Designing a minibinder against a bacterial FeoA-like domain

The target was a bacterial protein containing a FeoA-like domain, a fold associated with ferrous iron transport.

Target sequence: MLFWPVCVGSSHFRIFNKKEFMIPFATQKLMSLWNLKEKEIAIICGLSENIPDRYRRRLRELGFHVDEKVLCVKRTFAGGPRLYRIGNCVYSLERDIADAIEVRKEIL

Starting 79-residue binder: GPPLSEFQRRFIERLLDRLRETLPPRVIRRIEDIFNLFFESGFPNEEFLPTVFVDDDDRIIVKLKIFDSEEEFRRALAQ

In silico complex, binder last:
Amino acid sequence: MLFWPVCVGSSHFRIFNKKEFMIPFATQKLMSLWNLKEKEIAIICGLSENIPDRYRRRLRELGFHVDEKVLCVKRTFAGGPRLYRIGNCVYSLERDIADAIEVRKEIL
Amino acid sequence: GPPLSEFQRRFIERLLDRLRETLPPRVIRRIEDIFNLFFESGFPNEEFLPTVFVDDDDRIIVKLKIFDSEEEFRRALAQ
Repeated sequence: MLFWPVCVGSSHFRIFNKKEFMIPFATQKLMSLWNLKEKEIAIICGLSENIPDRYRRRLRELGFHVDEKVLCVKRTFAGGPRLYRIGNCVYSLERDIADAIEVRKEIL
Repeated sequence: GPPLSEFQRRFIERLLDRLRETLPPRVIRRIEDIFNLFFESGFPNEEFLPTVFVDDDDRIIVKLKIFDSEEEFRRALAQ
């Protein structure tokens, strides 16, 4: 449980509250939100400590919570901002912000 | 899809005018480009409210809150 403190996976990880496990039973593939393809849905796992805490707090206030579903609405290939939807809100995020948002795609 | 309504266009213009009071032209141009990206992506929904966030490092987040009904939209505008 505590071996990936930034992102704790979904129902696919092993459920243990003891120190006997160093690696989760089910490993979820982590990626940055920036790399999510158009029309793909991912689940927010956490916010990178590579950005200051004030930015992480702001993102949480905006709705970027662990376990929220996020949809990539639009990508540009010129490196400009990309559009993401959470619930009834659509956000424009620049690369360095979206790179700091860790997500997972569910493995079927 | 249909273009942005006149109300939405005027709302965004007034928002940009307020932002010009405190932000340099280069940041304003980036915000304008972001709104154009929303419009090109098919977000002229009938009811939305934009919010713009700019931090000390000139990082920009534009948020569009989408409303399911005109009544909710008008209530939010009254704030």

The site combined a sheet surface (V73, K74, L83 and C89 to L93), nearby loops, and a helical patch (Y55, R58, L62, D96, I97). The binder's second strand paired with target N88, V90 and S92, while its second helix lay over target L83. Every structure, gain, loss and tie described here was computed rather than measured. All substitutions were in the binder.

1. S41E+F43V+P50F ranked lower than the starting design. Binder V43 lost the phenylalanine's contacts with target V73 and V90, E41 only grazed target K74, and position 50 had no stable contact either way. The cost could not be assigned to one substitution.

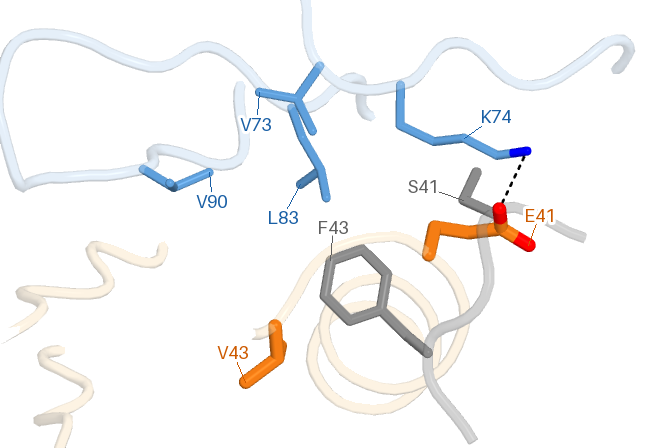
Binder S41E+F43V near target V73, K74, L83 and V90, with old side chains gray, new ones orange and target residues blue. Each close-up shows one of several predicted models, with close polar atoms joined by dashes; the description keeps to bonds found in a majority of the models.

2. N45S+I66N was predicted to be harmful. Binder loop position 45 stayed off the interface. On the second strand, position 66 kept its backbone hydrogen bond to target N88, but the polar asparagine no longer packed there, a possible source of the loss.

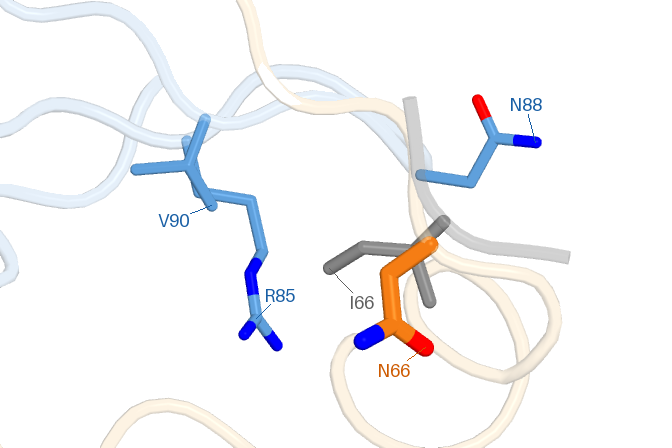
Binder I66N beside target R85, N88 and V90.

3. L37M+K63W+D68N was expected to hurt. In the binder's second helix, M37 traded target T76 for P81, while loop position 68 remained peripheral. Binder K63 had rested against target C89 and Y91; tryptophan exchanged C89 for target L62, which binder F53 stopped touching. The large ring may have crowded its neighbor.

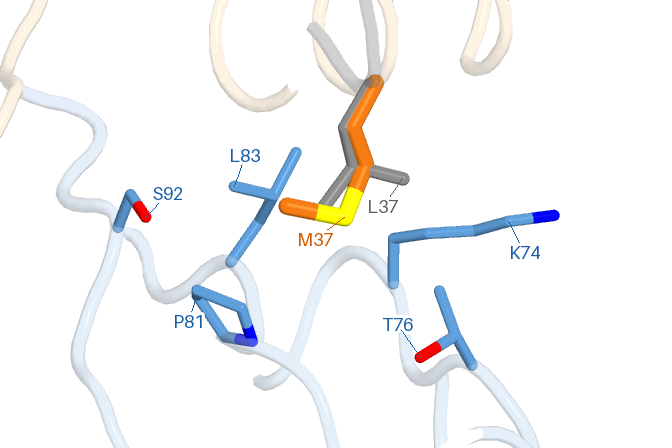
Binder L37M among target K74, T76, P81, L83 and S92.

4. F43V+E47Y ranked higher and became the working design. In the binder's loop, V43 touched target V90 but not V73, and position 47 had no lasting contact before or after. The contacts did not explain the gain, but they suggested that position 43 needed no aromatic ring.

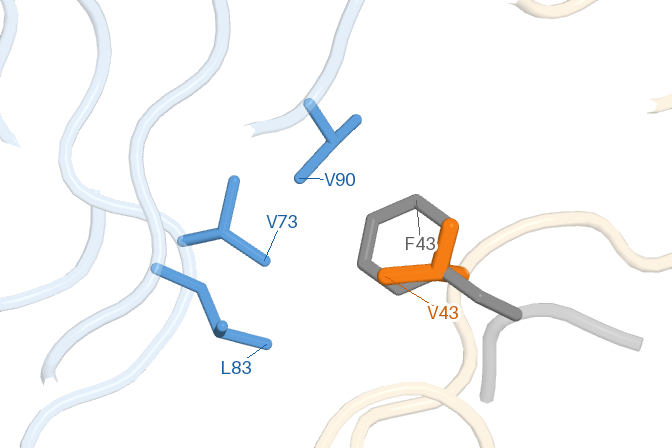
Binder F43V near target V73, L83 and V90.

5. With V62H+I66T, predicted affinity was lower. Both binder positions kept their strand pairing, and T66 added a hydrogen bond to the backbone of target N88. No lost contact accounted for the result, though histidine generally favors strands less than valine does.

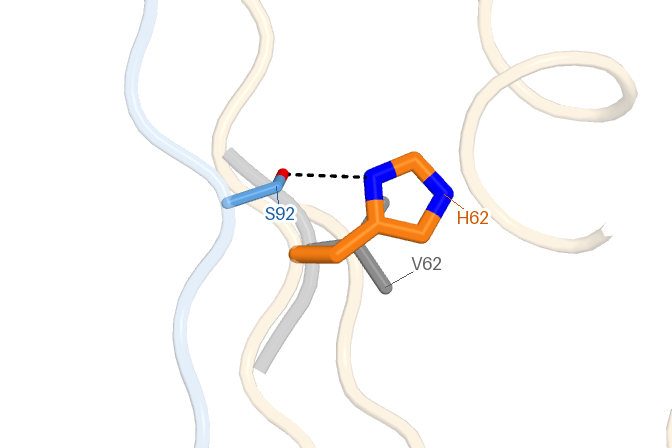
Binder V62H opposite target S92.

6. The predicted effect of R59K+I60K was negative. At the start of the binder's second strand, K59 kept the salt bridge to target D96 but lost arginine's hydrogen bond to target Y55. Both lysines formed salt bridges with target E94, while binder R30 lost its own. The new charges may have competed for one partner.

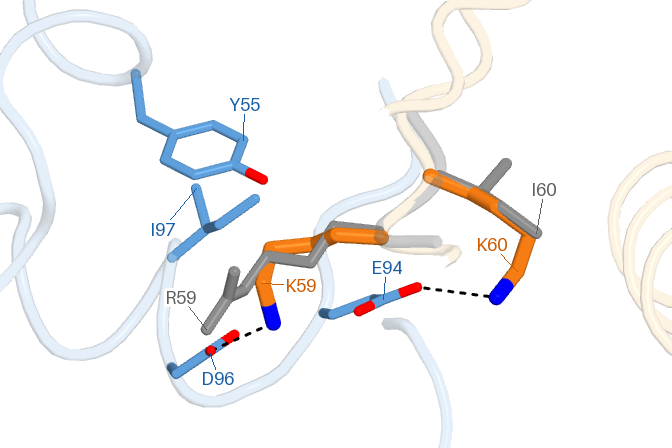
Binder R59K+I60K near target Y55, E94, D96 and I97.

7. K63Y+L64I ranked lower. Binder I64 kept its backbone bond to target V90 and added packing there. Like the earlier tryptophan, binder Y63 left target C89 for L62, and binder F53 again lost that contact. The repetition suggested that a slender side chain suited position 63 better than a ring.

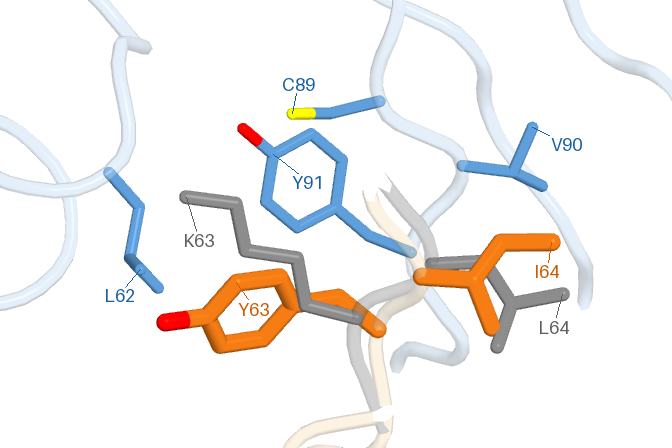
Binder K63Y+L64I against target L62, C89, V90 and Y91.

8. F38Y+L64M was predicted to be harmless but offered no advantage, so it was not kept. In the binder's helix, Y38 gained hydrogen bonds to the backbone of target V90 and S92 but lost packing on Y91. Binder M64 preserved the strand pairing. The cost of burying a hydroxyl may have offset the new bonds.

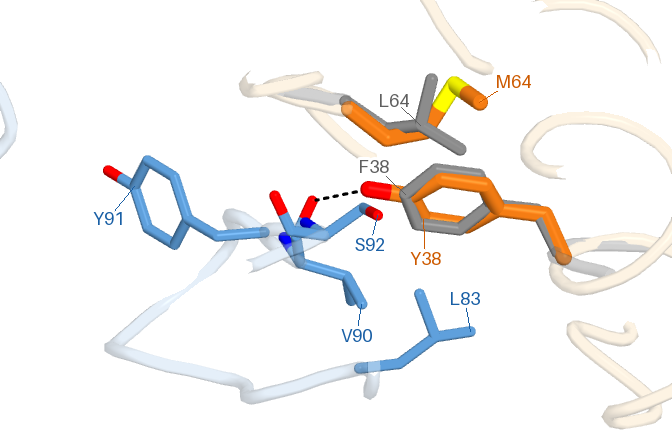
Binder F38Y+L64M beside target L83, V90, Y91 and S92.

9. R30E+S41A left predicted affinity about unchanged and was not adopted. Binder A41 touched target K74 as serine had. At binder position 30, a salt bridge with target E94 gave way to two neighboring negative charges, while binder I60 gained a backbone hydrogen bond to E94. The bridge therefore seemed dispensable.

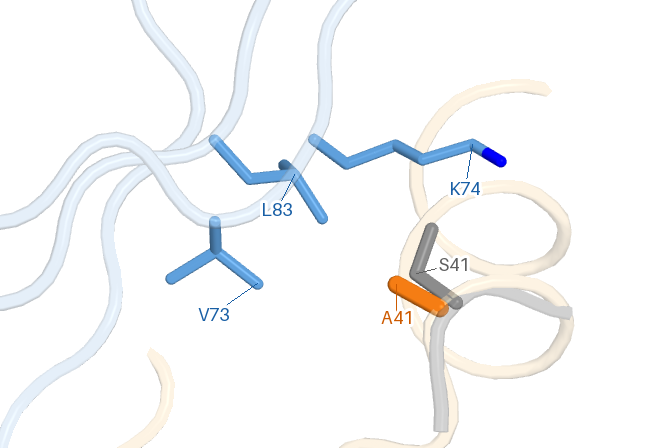
Binder S41A near target V73, K74 and L83.

10. L37Y+S41F+K63W was expected to hurt badly. Binder Y37 added target K74 to leucine's contacts, and F41 also lay against K74, while binder V43 lost target V90. Binder W63 again abandoned target C89. Three new rings may have been too bulky for these surfaces.

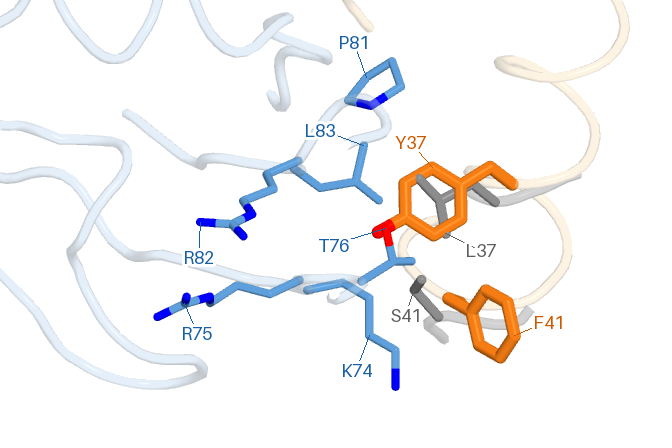
Binder L37Y+S41F near target K74, R75, T76, P81 and L83.

11. Predicted affinity was far lower for L37W+F53R+K63F. Binder W37 reached target K74 and R75 and hydrogen-bonded to the P81 backbone. On the binder's first strand, however, R53 replaced packing on target L62 with a positive charge near target R58, and binder F63 lost target C89. Repulsion and bulk were both plausible causes.

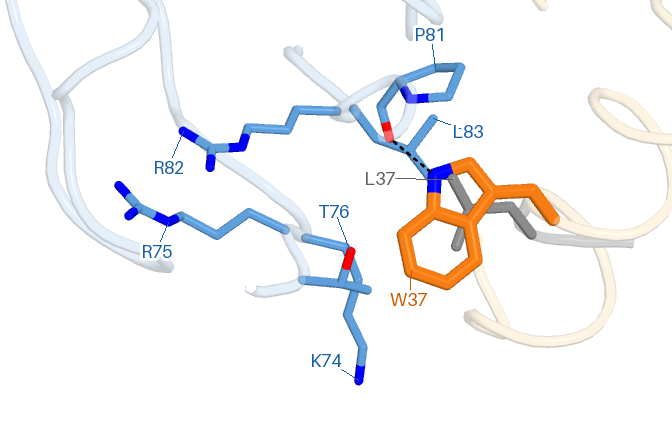
Binder L37W among target K74, R75, T76, P81 and L83.

12. I34F+F53H+D55K ranked far lower. Binder H53 still touched target L62, but binder K55 lost aspartate's hydrogen bond to target Y55. In the helix, binder F34 moved from target P81 to L83 and S92, while binder F38 lost target Y91 and S92. The added ring may have disturbed the helix's fit.

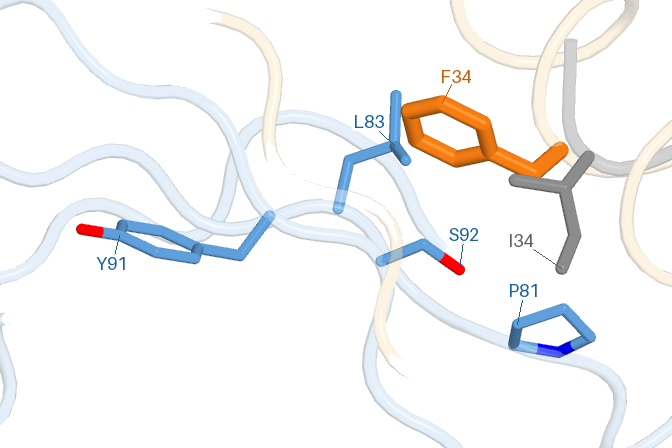
Binder I34F near target P81, L83, Y91 and S92.

13. I60K+I61H was predicted to be very harmful. Binder position 60 remained at the margin of the interface. Binder I61 had nestled against target L62 and L93, whereas histidine merely brushed target S92, and binder F38 and F53 also lost contacts. A polar ring probably suited this hydrophobic patch poorly, although I60K may have contributed.

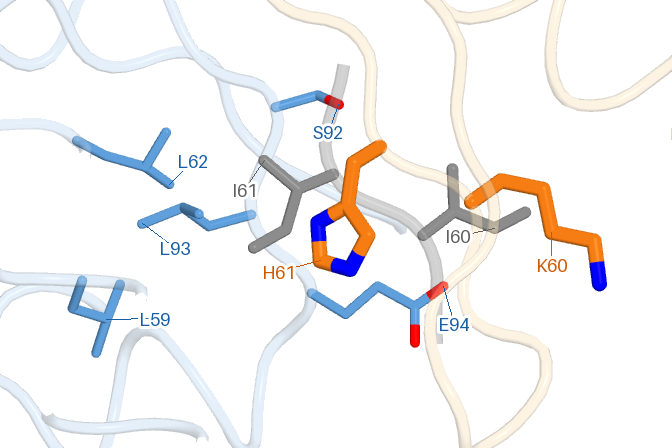
Binder I60K+I61H near target L59, L62, S92, L93 and E94.

14. The predicted effect of F38I+F53S was neutral, and the working design stayed as it was. Binder I38 retained only target L83 from phenylalanine's broad footprint, while S53 exchanged packing on target L62 for a hydrogen bond to target R58. Neither ring appeared essential, so losing F53's contact probably did not by itself explain the earlier declines.

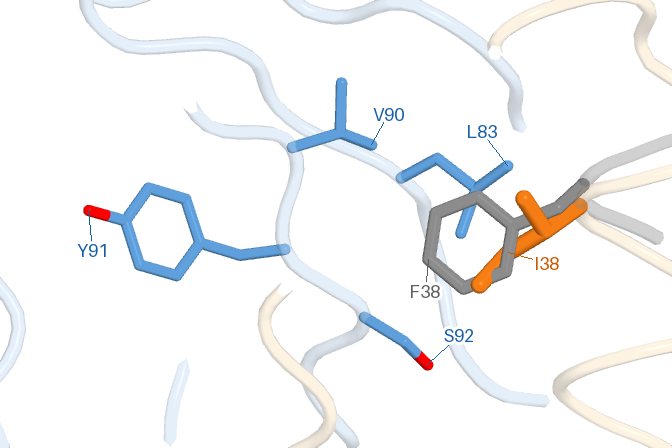
Binder F38I facing target L83, V90, Y91 and S92.

15. F11R+S41E+P44L was expected to help and became the working design. Binder positions 11 and 44 made no persistent target contact. Binder E41 kept serine's packing on target K74, added a salt bridge to it, and reached target L83. Charge pairing was a plausible but unisolated cause. The same glutamate had only grazed K74 in the first candidate, so its surroundings seemed to matter.

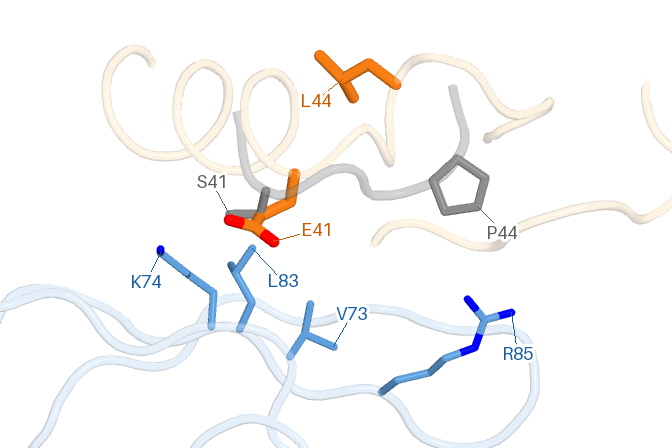
Binder S41E+P44L near target V73, K74, L83 and R85.

16. R59M+I60N+L64Y ranked much lower, and the binder shifted on the target. Uncharged binder M59 packed on target Y55 and I97 but lost the salt bridge to D96. Binder N60 lost the backbone hydrogen bond to target E94, while Y64 stayed paired with target V90. The missing polar anchors may have loosened one end of the strand.

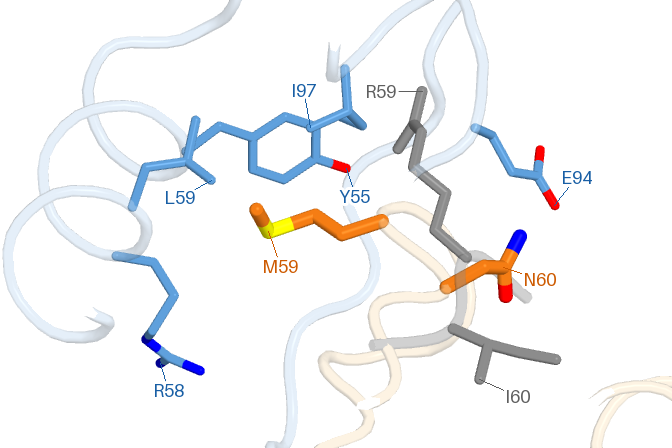
Binder R59M+I60N near target Y55, R58, E94 and I97, with the old binder overlaid on the new pose.

17. The predicted effect of E41K+V62F was strongly negative. Binder K41 still packed on target K74 and L83, but now placed like charges together where a salt bridge had been. Binder F62 stayed paired with target S92, although binder I34, I60 and I66 lost contacts. Repulsion was a likely contributor, perhaps alongside the larger ring.

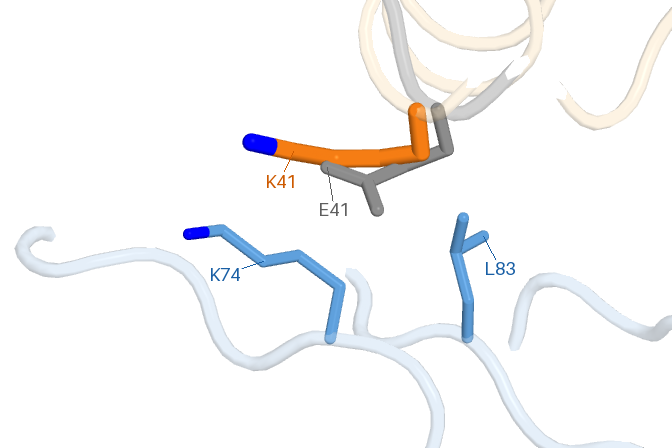
Binder E41K beside target K74 and L83, with the old binder overlaid on the new pose.

The best design came from candidate 15 and carried F11R+S41E+F43V+P44L+E47Y. It ranked higher than the start, and its interface was predicted with confidence.

Final sequence: GPPLSEFQRRRIERLLDRLRETLPPRVIRRIEDIFNLFFEEGVLNEYFLPTVFVDDDDRIIVKLKIFDSEEEFRRALAQ

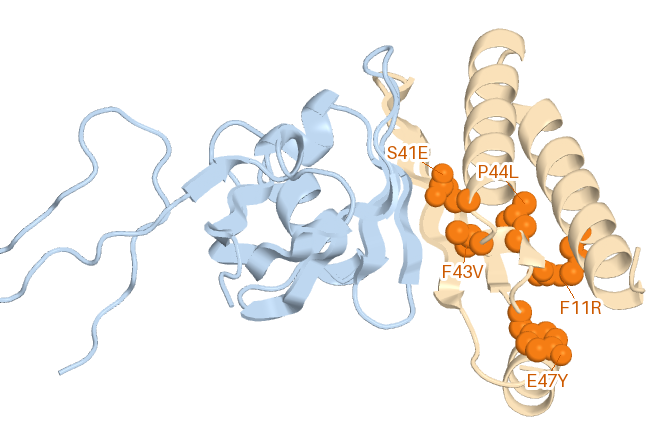
The final complex, with the target pale blue, the binder pale orange and the substituted side chains as orange spheres.

The predictions favored a binder that extended the target's sheet, pairing binder V62, L64 and I66 with target S92, V90 and N88. Along that strand, they favored arginine at 59 for target D96, a hydrophobic side chain at 61 for target L62 and L93, and lysine at 63 across target C89 and Y91. On the helix, they favored aliphatic residues at 34 and 37 over target P81, T76 and L83, and glutamate at 41 facing target K74. Binder D55 supplied a hydrogen bond to target Y55, and valine sufficed at 43. Binder positions 30, 38 and 53 appeared more forgiving.

Because substitutions always came in groups, the warnings were inferences. The predictions disfavored candidates with rings at binder positions 34, 37, 62 or 63, lysine at 60, polar residues at 61 or 66, or positive charges facing target K74 or R58.